Designing a minibinder against a Flavobacteriaceae acyl carrier protein

The target was an acyl carrier protein from Flavobacteriaceae, a member of the family of small proteins that hold growing fatty acid chains. Its binding site ran across helices and loops, with a hydrophobic, methionine-rich center bordered by acidic side chains and exposed backbone.

The target sequence was: MKDKIAQFIIEHLANETLATIDGNEDLLGNGIIDSLGMMQLINYIENEAGIQIPPQDMVLENFMTIENMMAYITSSKEHKTRPQ

The starting design, a helical minibinder of 76 residues, was: SEEESSEASEERLRRKILRYMEKMEEFVAMYVRRSIEELEEEGEEVSEEEIEEIIEEGREIAERSLRRKVRALLRQ

A model of the two together, with the target as the first chain:
């Protein structure tokens, strides 16, 4: 899932050729994803992960880095099996 | 160079904050749109007063997130 998000950003949202994206790269603060790219990215994540992101979760902290996105997706699905 | 690295660092921070502010506006717009759609799917009529409340809620959420991030950046 992490690799799919990175590939989608590389192919569709980044304005330069990138081979990889570091999971802690600040995609929003460093201008990797421009202003219209957030809606496309959120739609991609919803479809690929099979989740619906509620309005209150559409905040900078959840989508700043790929690691933040993965933590959000995992938390959104956390209630499926494993107690911690 | 060395004598300009502090100014360059501050300018990068300023640009980063401005990009966050632009993204905040995009997140507020998405919050408002999705919130109204949820109410309409439930069969509710959305009044102008409710729209104003939704806008204020979206701004509050986005501003708190931005304020936390900016404070963390400034503390270093």
């Amino acid at each position: 899932m992490k690799d799919k998000i990175a590939q989608f950003i590389i192919e569709h949202l980044a304005n330069e050729t990138l081979a990889t994206i570091d999971g802690n790269e600040d995609l929003l603060g460093n201008g990797i994803i421009d202003s219209l790219g957030m809606m496309q990215l959120i739609n991609y994540i919803e479809n690929e992960a099979g989740i619906q992101i509620p309005p209150q979760d559409m905040v900078l902290e959840n989508f700043m880095t790929i690691e933040n996105m993965m933590a959000y997706i995992t938390s959104s699905k956390e209630h499926k099996t494993r107690p911690q | 160079s060395e004598e300009e690295s502090s100014e360059a660092s501050e300018e990068r921070l300023r640009r980063k904050i401005l990009r966050y502010m632009e993204k905040m506006e995009e997140f507020v717009a998405m919050y408002v749109r999705r919130s109204i759609e949820e109410l309409e799917e439930e069969g509710e009529e959305v009044s102008e007063e409710e729209i104003e409340e939704i806008i204020e809620e979206g701004r509050e959420i986005a501003e708190r997130s931005l304020r936390r991030k900016v404070r963390a950046l400034l503390r270093q």

All structures were predictions, and each outcome came from a model's scoring of the interface, with nothing measured experimentally. Each variant was made from the best design up to that point, called the parent, and compared with it.

In the starting design, the binder's first helix supplied most of the interface. Its Phe27 and Met30 lay against the hydrophobic center, while its Lys16 and Arg34 formed salt bridges on either side, with target Asp26 and Glu46 respectively. The second helix reached the stretch from target Gln56 to Met64.

The first variant changed binder Phe27 to Leu and was inferior by the score. In the first helix, the phenylalanine had rested against target Met38, Met58, Val59, Leu60 and Phe63. Leucine is also hydrophobic but is smaller, so it may have filled this patch less well in the starting design. The variant could not be placed confidently on the target, which left its contacts unknown.

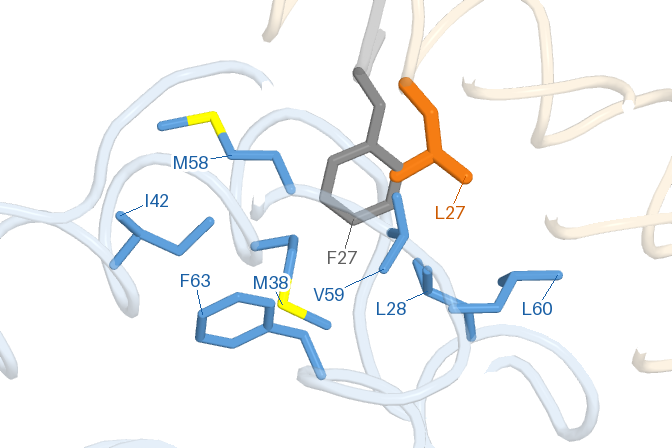
Binder Phe27 to Leu, with the old side chain in gray, the new one in orange, and target residues including Met38, Met58 and Phe63 in blue. Throughout, dashed lines are the polar contacts of just the one model drawn; the text follows the consensus of the predictions, so the two can differ.

Changing binder Phe27 to Tyr gave a far inferior score. Tyrosine keeps the ring and adds a hydroxyl, which is costly to bury without a hydrogen-bond partner. The nonpolar target side chains around the phenylalanine probably suited that group poorly, although no reliable pose emerged to confirm it.

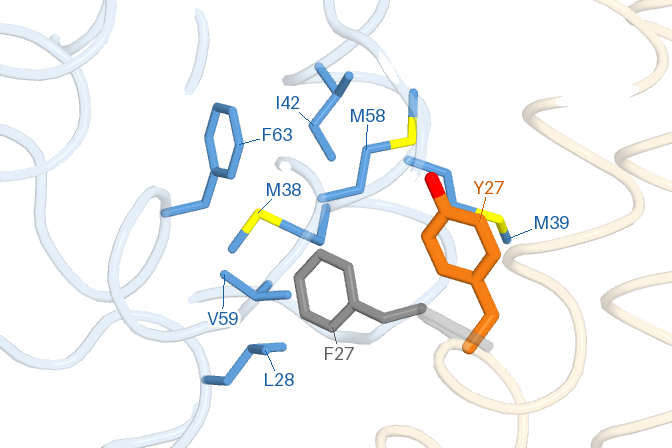
Binder Phe27 to Tyr, near target Met38, Ile42, Met58 and Phe63.

With binder Tyr20 changed to His, the design was far inferior by the score. This first-helix tyrosine had hydrogen-bonded to target Asp26 while lying against Leu28, Gly29 and Met64. Histidine is shorter and more polar, and plausibly could not do both jobs. The model found no convincing arrangement for the complex.

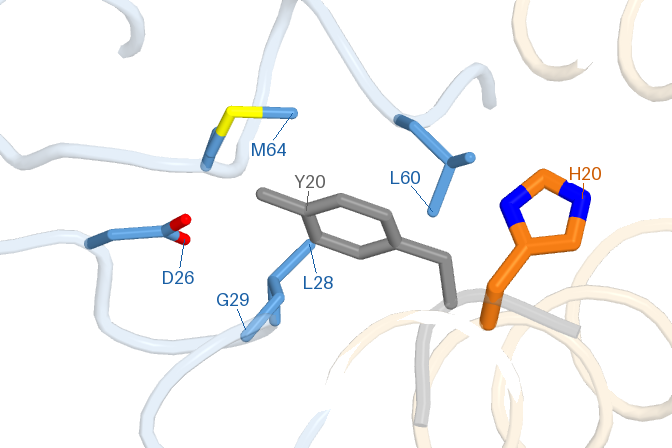
Binder Tyr20 to His, overlaid on the parent's pose beside target Asp26, Leu28 and Met64.

The substitution of binder Phe27 to Arg scored as far inferior to the parent. It put a charged group where the ring had met target Met38, Met58 and their nonpolar neighbors. The variant's placement was uncertain, but the cost of stripping water from that charge was a likely reason for the result.

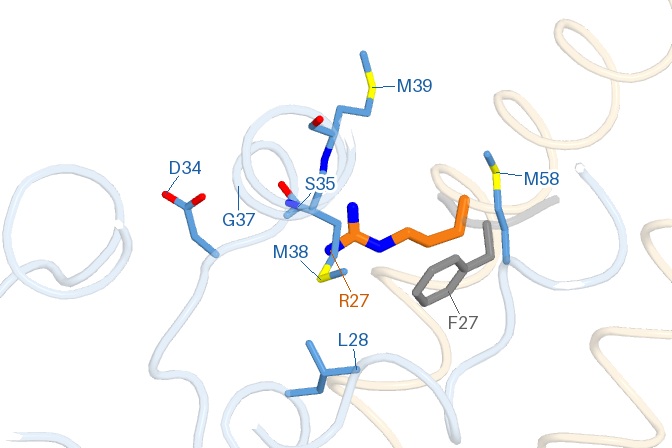
Binder Phe27 to Arg, overlaid on the parent's pose near target Asp34, Met38 and Met58.

Binder Ser35 to Val was inferior by the score. The serine, in the first helix, had only grazed target Pro55, and the valine variant gave no trustworthy pose. So marginal a contact did not explain the loss.

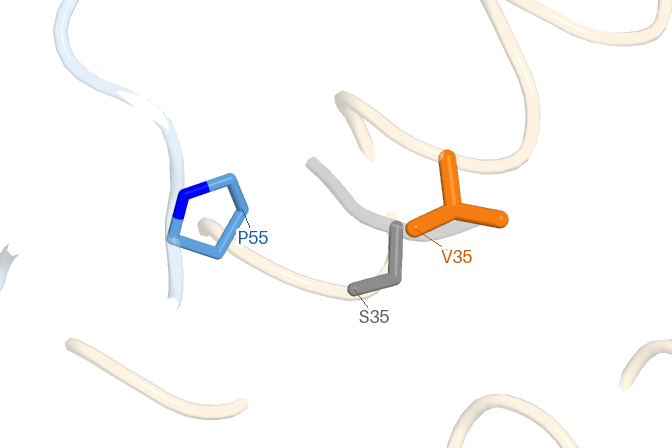
Binder Ser35 to Val, beside target Pro55.

The score also rated binder Lys16 to Ala inferior. The lysine had formed a salt bridge with target Asp26 and touched Gly29. Alanine has neither the charge nor the reach for that pairing, which may account for the decline, though the new interface could not be modelled with confidence.

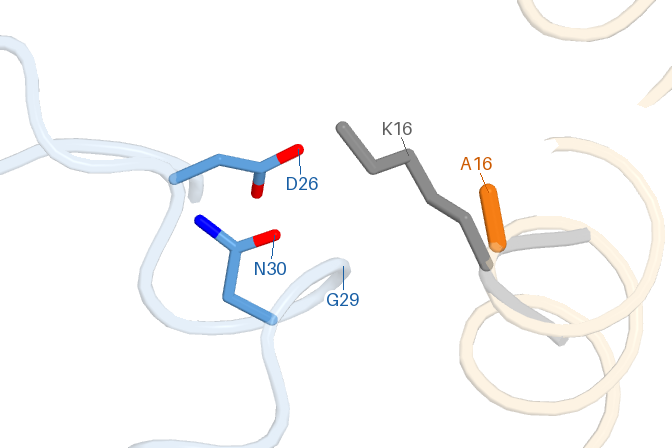
Binder Lys16 to Ala, overlaid on the parent's pose with target Asp26, Gly29 and Asn30.

In the second helix, binder Lys69 to Asn produced an inferior score. The lysine had leaned on target Met64, presumably through the hydrocarbon part of its side chain. Asparagine is short, polar and less favorable in a helix, and any of those traits could have mattered. No dependable pose was available to distinguish them.

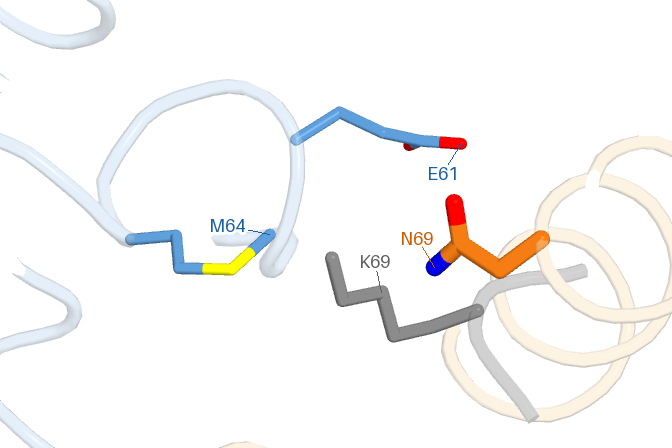
Binder Lys69 to Asn, near target Glu61 and Met64.

A variant combining binder Glu26 to Lys and Arg68 to Lys was inferior by the score. In the parent, Glu26 on the first helix had contacted target Ser35 and Met38, and Arg68 on the second had made a salt bridge with target Glu61. One substitution reversed a charge, while the other kept a charge on a shorter side chain. The predicted complex was uncertain, and neither substitution could be blamed separately. The starting design remained the parent.

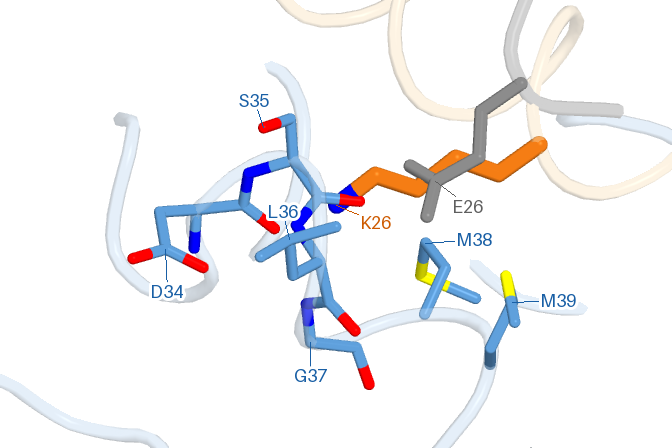
Binder Glu26 to Lys, overlaid on the parent's pose near target Ser35, Met38 and Met39.

Binder Glu26 to Ala was superior by the score and became the parent. Where the glutamate had touched target Ser35 and Met38, the alanine sat against target Met39. Elsewhere, binder Lys23 gained a hydrogen bond to the backbone of target Leu28, and binder Leu66 lost contact with target Leu60. A small, helix-favoring side chain probably suited the edge of the methionine patch better than a long, charged one.

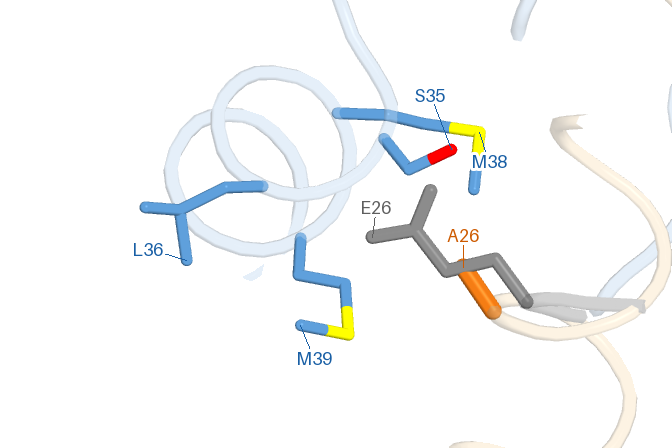
Binder Glu26 to Ala, with target Ser35, Met38 and Met39.

Against this parent, binder Lys69 to Tyr scored as inferior. The tyrosine preserved the contact with target Met64 and added a hydrogen bond to target Asp26, so the contacts alone did not account for the result. An extra hydrogen bond need not improve predicted binding, since both partners must give up interactions with water to form it.

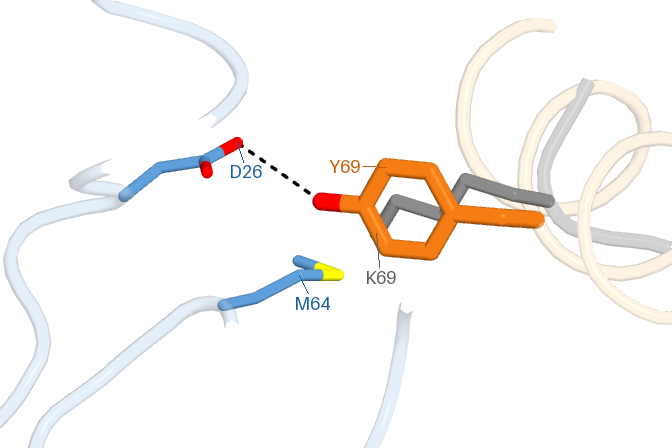
Binder Lys69 to Tyr, with target Asp26 and Met64.

Changing binder Met30 to Leu made the design superior by the score, and the substitution was kept alongside Ala26. The first-helix methionine had contacted target Met39, Ile42 and Met58, and leucine retained the methionine contacts without Ile42. Nearby, binder Arg34 picked up target Pro54 but lost its hydrogen bond to Asn43 and its contact with Met58. Leucine is less flexible than methionine, so it may have covered this hydrophobic surface with less loss of freedom.

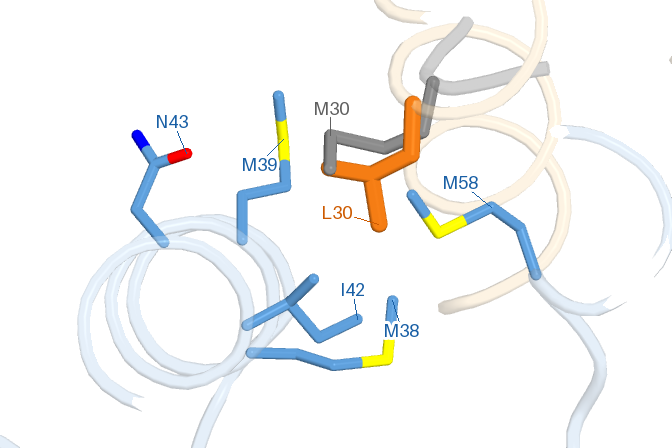
Binder Met30 to Leu, among target Met39, Ile42 and Met58.

Binder Lys69 to Thr earned a superior score and was carried forward. In this parent the lysine had touched target Leu60 and Met64, whereas threonine touched only Met64. The salt bridge from binder Lys16 to target Asp26, which had lapsed in the parent, reappeared, and binder Arg34 lost its contact with target Pro54. Threonine's compact, methyl-bearing side chain may have fitted beside Met64 better than polar asparagine or bulky tyrosine, though those had been tried on earlier parents.

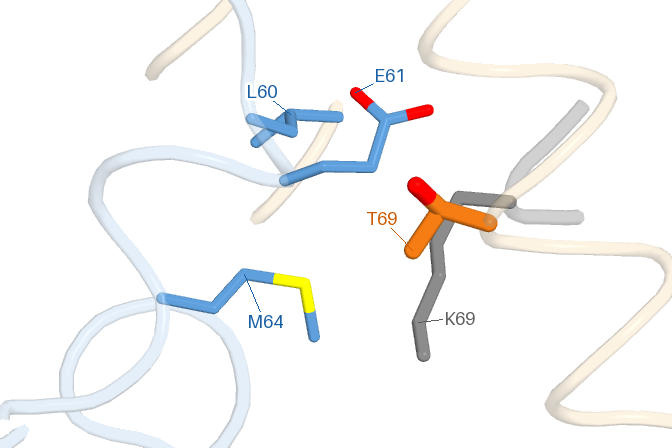
Binder Lys69 to Thr, near target Leu60, Glu61 and Met64.

Binder Lys16 to Arg was roughly equivalent by the score and was not adopted. Arginine maintained the salt bridge with target Asp26 and gave up the contact with Gly29. Either long, positive side chain appeared acceptable at this acidic edge.

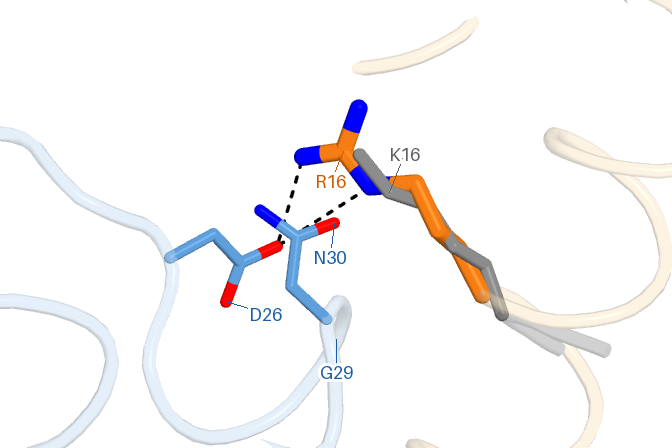
Binder Lys16 to Arg, with target Asp26, Gly29 and Asn30.

The variant carrying binder Arg19 to Thr was inferior by the score. From the first helix, the arginine had stretched along target Gly29, Asn30 and Gly31 and hydrogen-bonded to the Gly29 backbone. Threonine merely touched Gly29. It was probably too short to replace those interactions, and a new contact between binder Lys23 and target Ser35 evidently did not compensate.

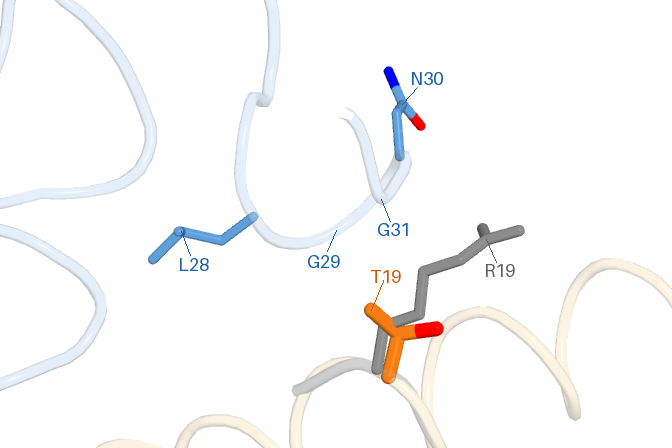
Binder Arg19 to Thr, beside target Gly29, Asn30 and Gly31.

Binder Arg34 to Lys left the score about level, so the parent stayed as it was. Lysine kept the salt bridge with target Glu46 and the contact with Pro55. It lost the hydrogen bond to the backbone of target Ile53 but gained contact with Met58, changes that may have offset each other.

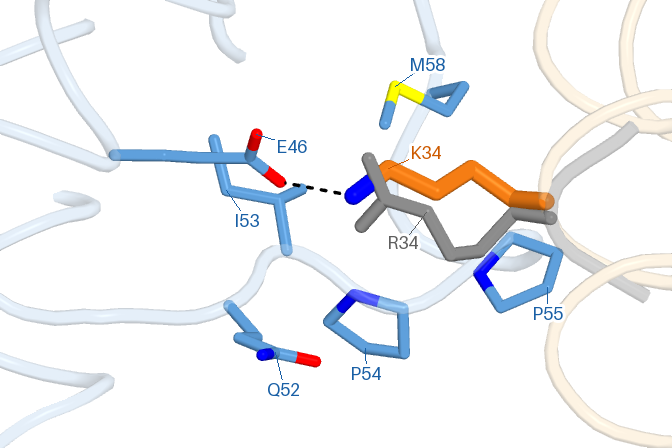
Binder Arg34 to Lys, with target Glu46, Ile53, Pro55 and Met58.

Together, binder Phe27 to Leu and Arg34 to Lys were superior by the score, and both were retained. Leucine still met target Met38, Met58, Val59 and Leu60, but no longer reached Leu28 or Phe63. Lysine preserved the arginine's salt bridge to target Glu46, its hydrogen bond to the Ile53 backbone and its Pro55 contact, and added packing against Ile53 and Met58. Binder Lys16 lost its salt bridge with target Asp26.

Lys34 alone had been neutral on this same parent, while Leu27 alone had been inferior on the starting design. The value of leucine therefore seemed to depend on its surroundings. It might have needed Lys34, the earlier substitutions or both, and these variants did not separate the possibilities.

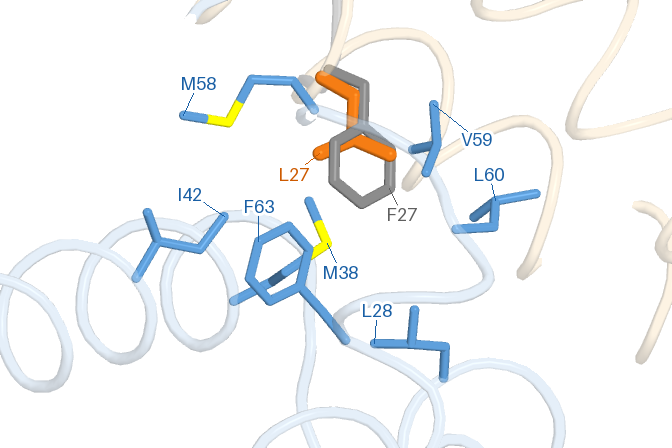
Binder Phe27 to Leu in the paired variant, with target Met38, Met58, Val59 and Leu60.

Changing binder Lys16 to Pro gave a far inferior score. In this parent, the lysine had touched target Gly29 and hydrogen-bonded to Asn30. Proline cannot make that side-chain bond and also lacks the backbone amide hydrogen used within a helix, so it may have distorted the first helix. The model could not settle on a credible complex.

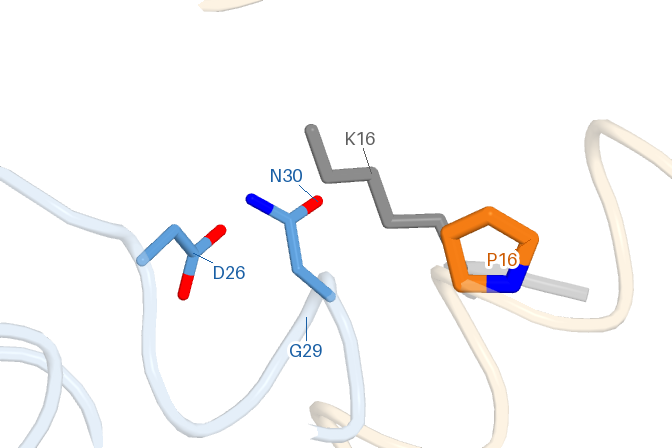
Binder Lys16 to Pro, overlaid on the parent's pose near target Asp26, Gly29 and Asn30.

The best design overall carried Glu26 to Ala, Phe27 to Leu, Met30 to Leu, Arg34 to Lys and Lys69 to Thr. It was far superior to the starting design by the score, and its interface was predicted with confidence.

Its sequence was: SEEESSEASEERLRRKILRYMEKMEALVALYVRKSIEELEEEGEEVSEEEIEEIIEEGREIAERSLRRTVRALLRQ

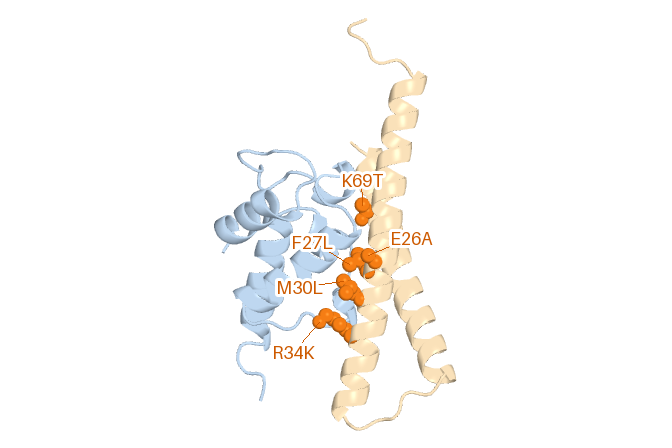
The whole final complex, with the target in pale blue, the binder in pale orange and the side chains that differ from the start as orange spheres.

The predictions favored a binder whose first helix presented a nonpolar face to target Met38, Met39 and Met58 through Leu60. That meant a small residue at binder position 26, leucine at 30 and a hydrophobic residue at 27, where leucine was preferred only in combination with other substitutions. Beside this core, they favored binder Tyr20 for both packing and bonding to target Asp26, binder Arg19 for reaching the target backbone, and long, positive side chains at binder positions 16 and 34, near target Asp26 and Glu46. Binder Lys23 also bonded to the target backbone, although it was never varied.

On the second helix, the favored arrangement placed threonine at binder position 69 against target Met64 and kept binder Arg68 paired with target Glu61. Within the binder, the predictions argued against a hydroxyl or a positive charge at 27, histidine at 20, threonine at 19, valine at 35, asparagine or tyrosine at 69, and alanine or especially proline at 16.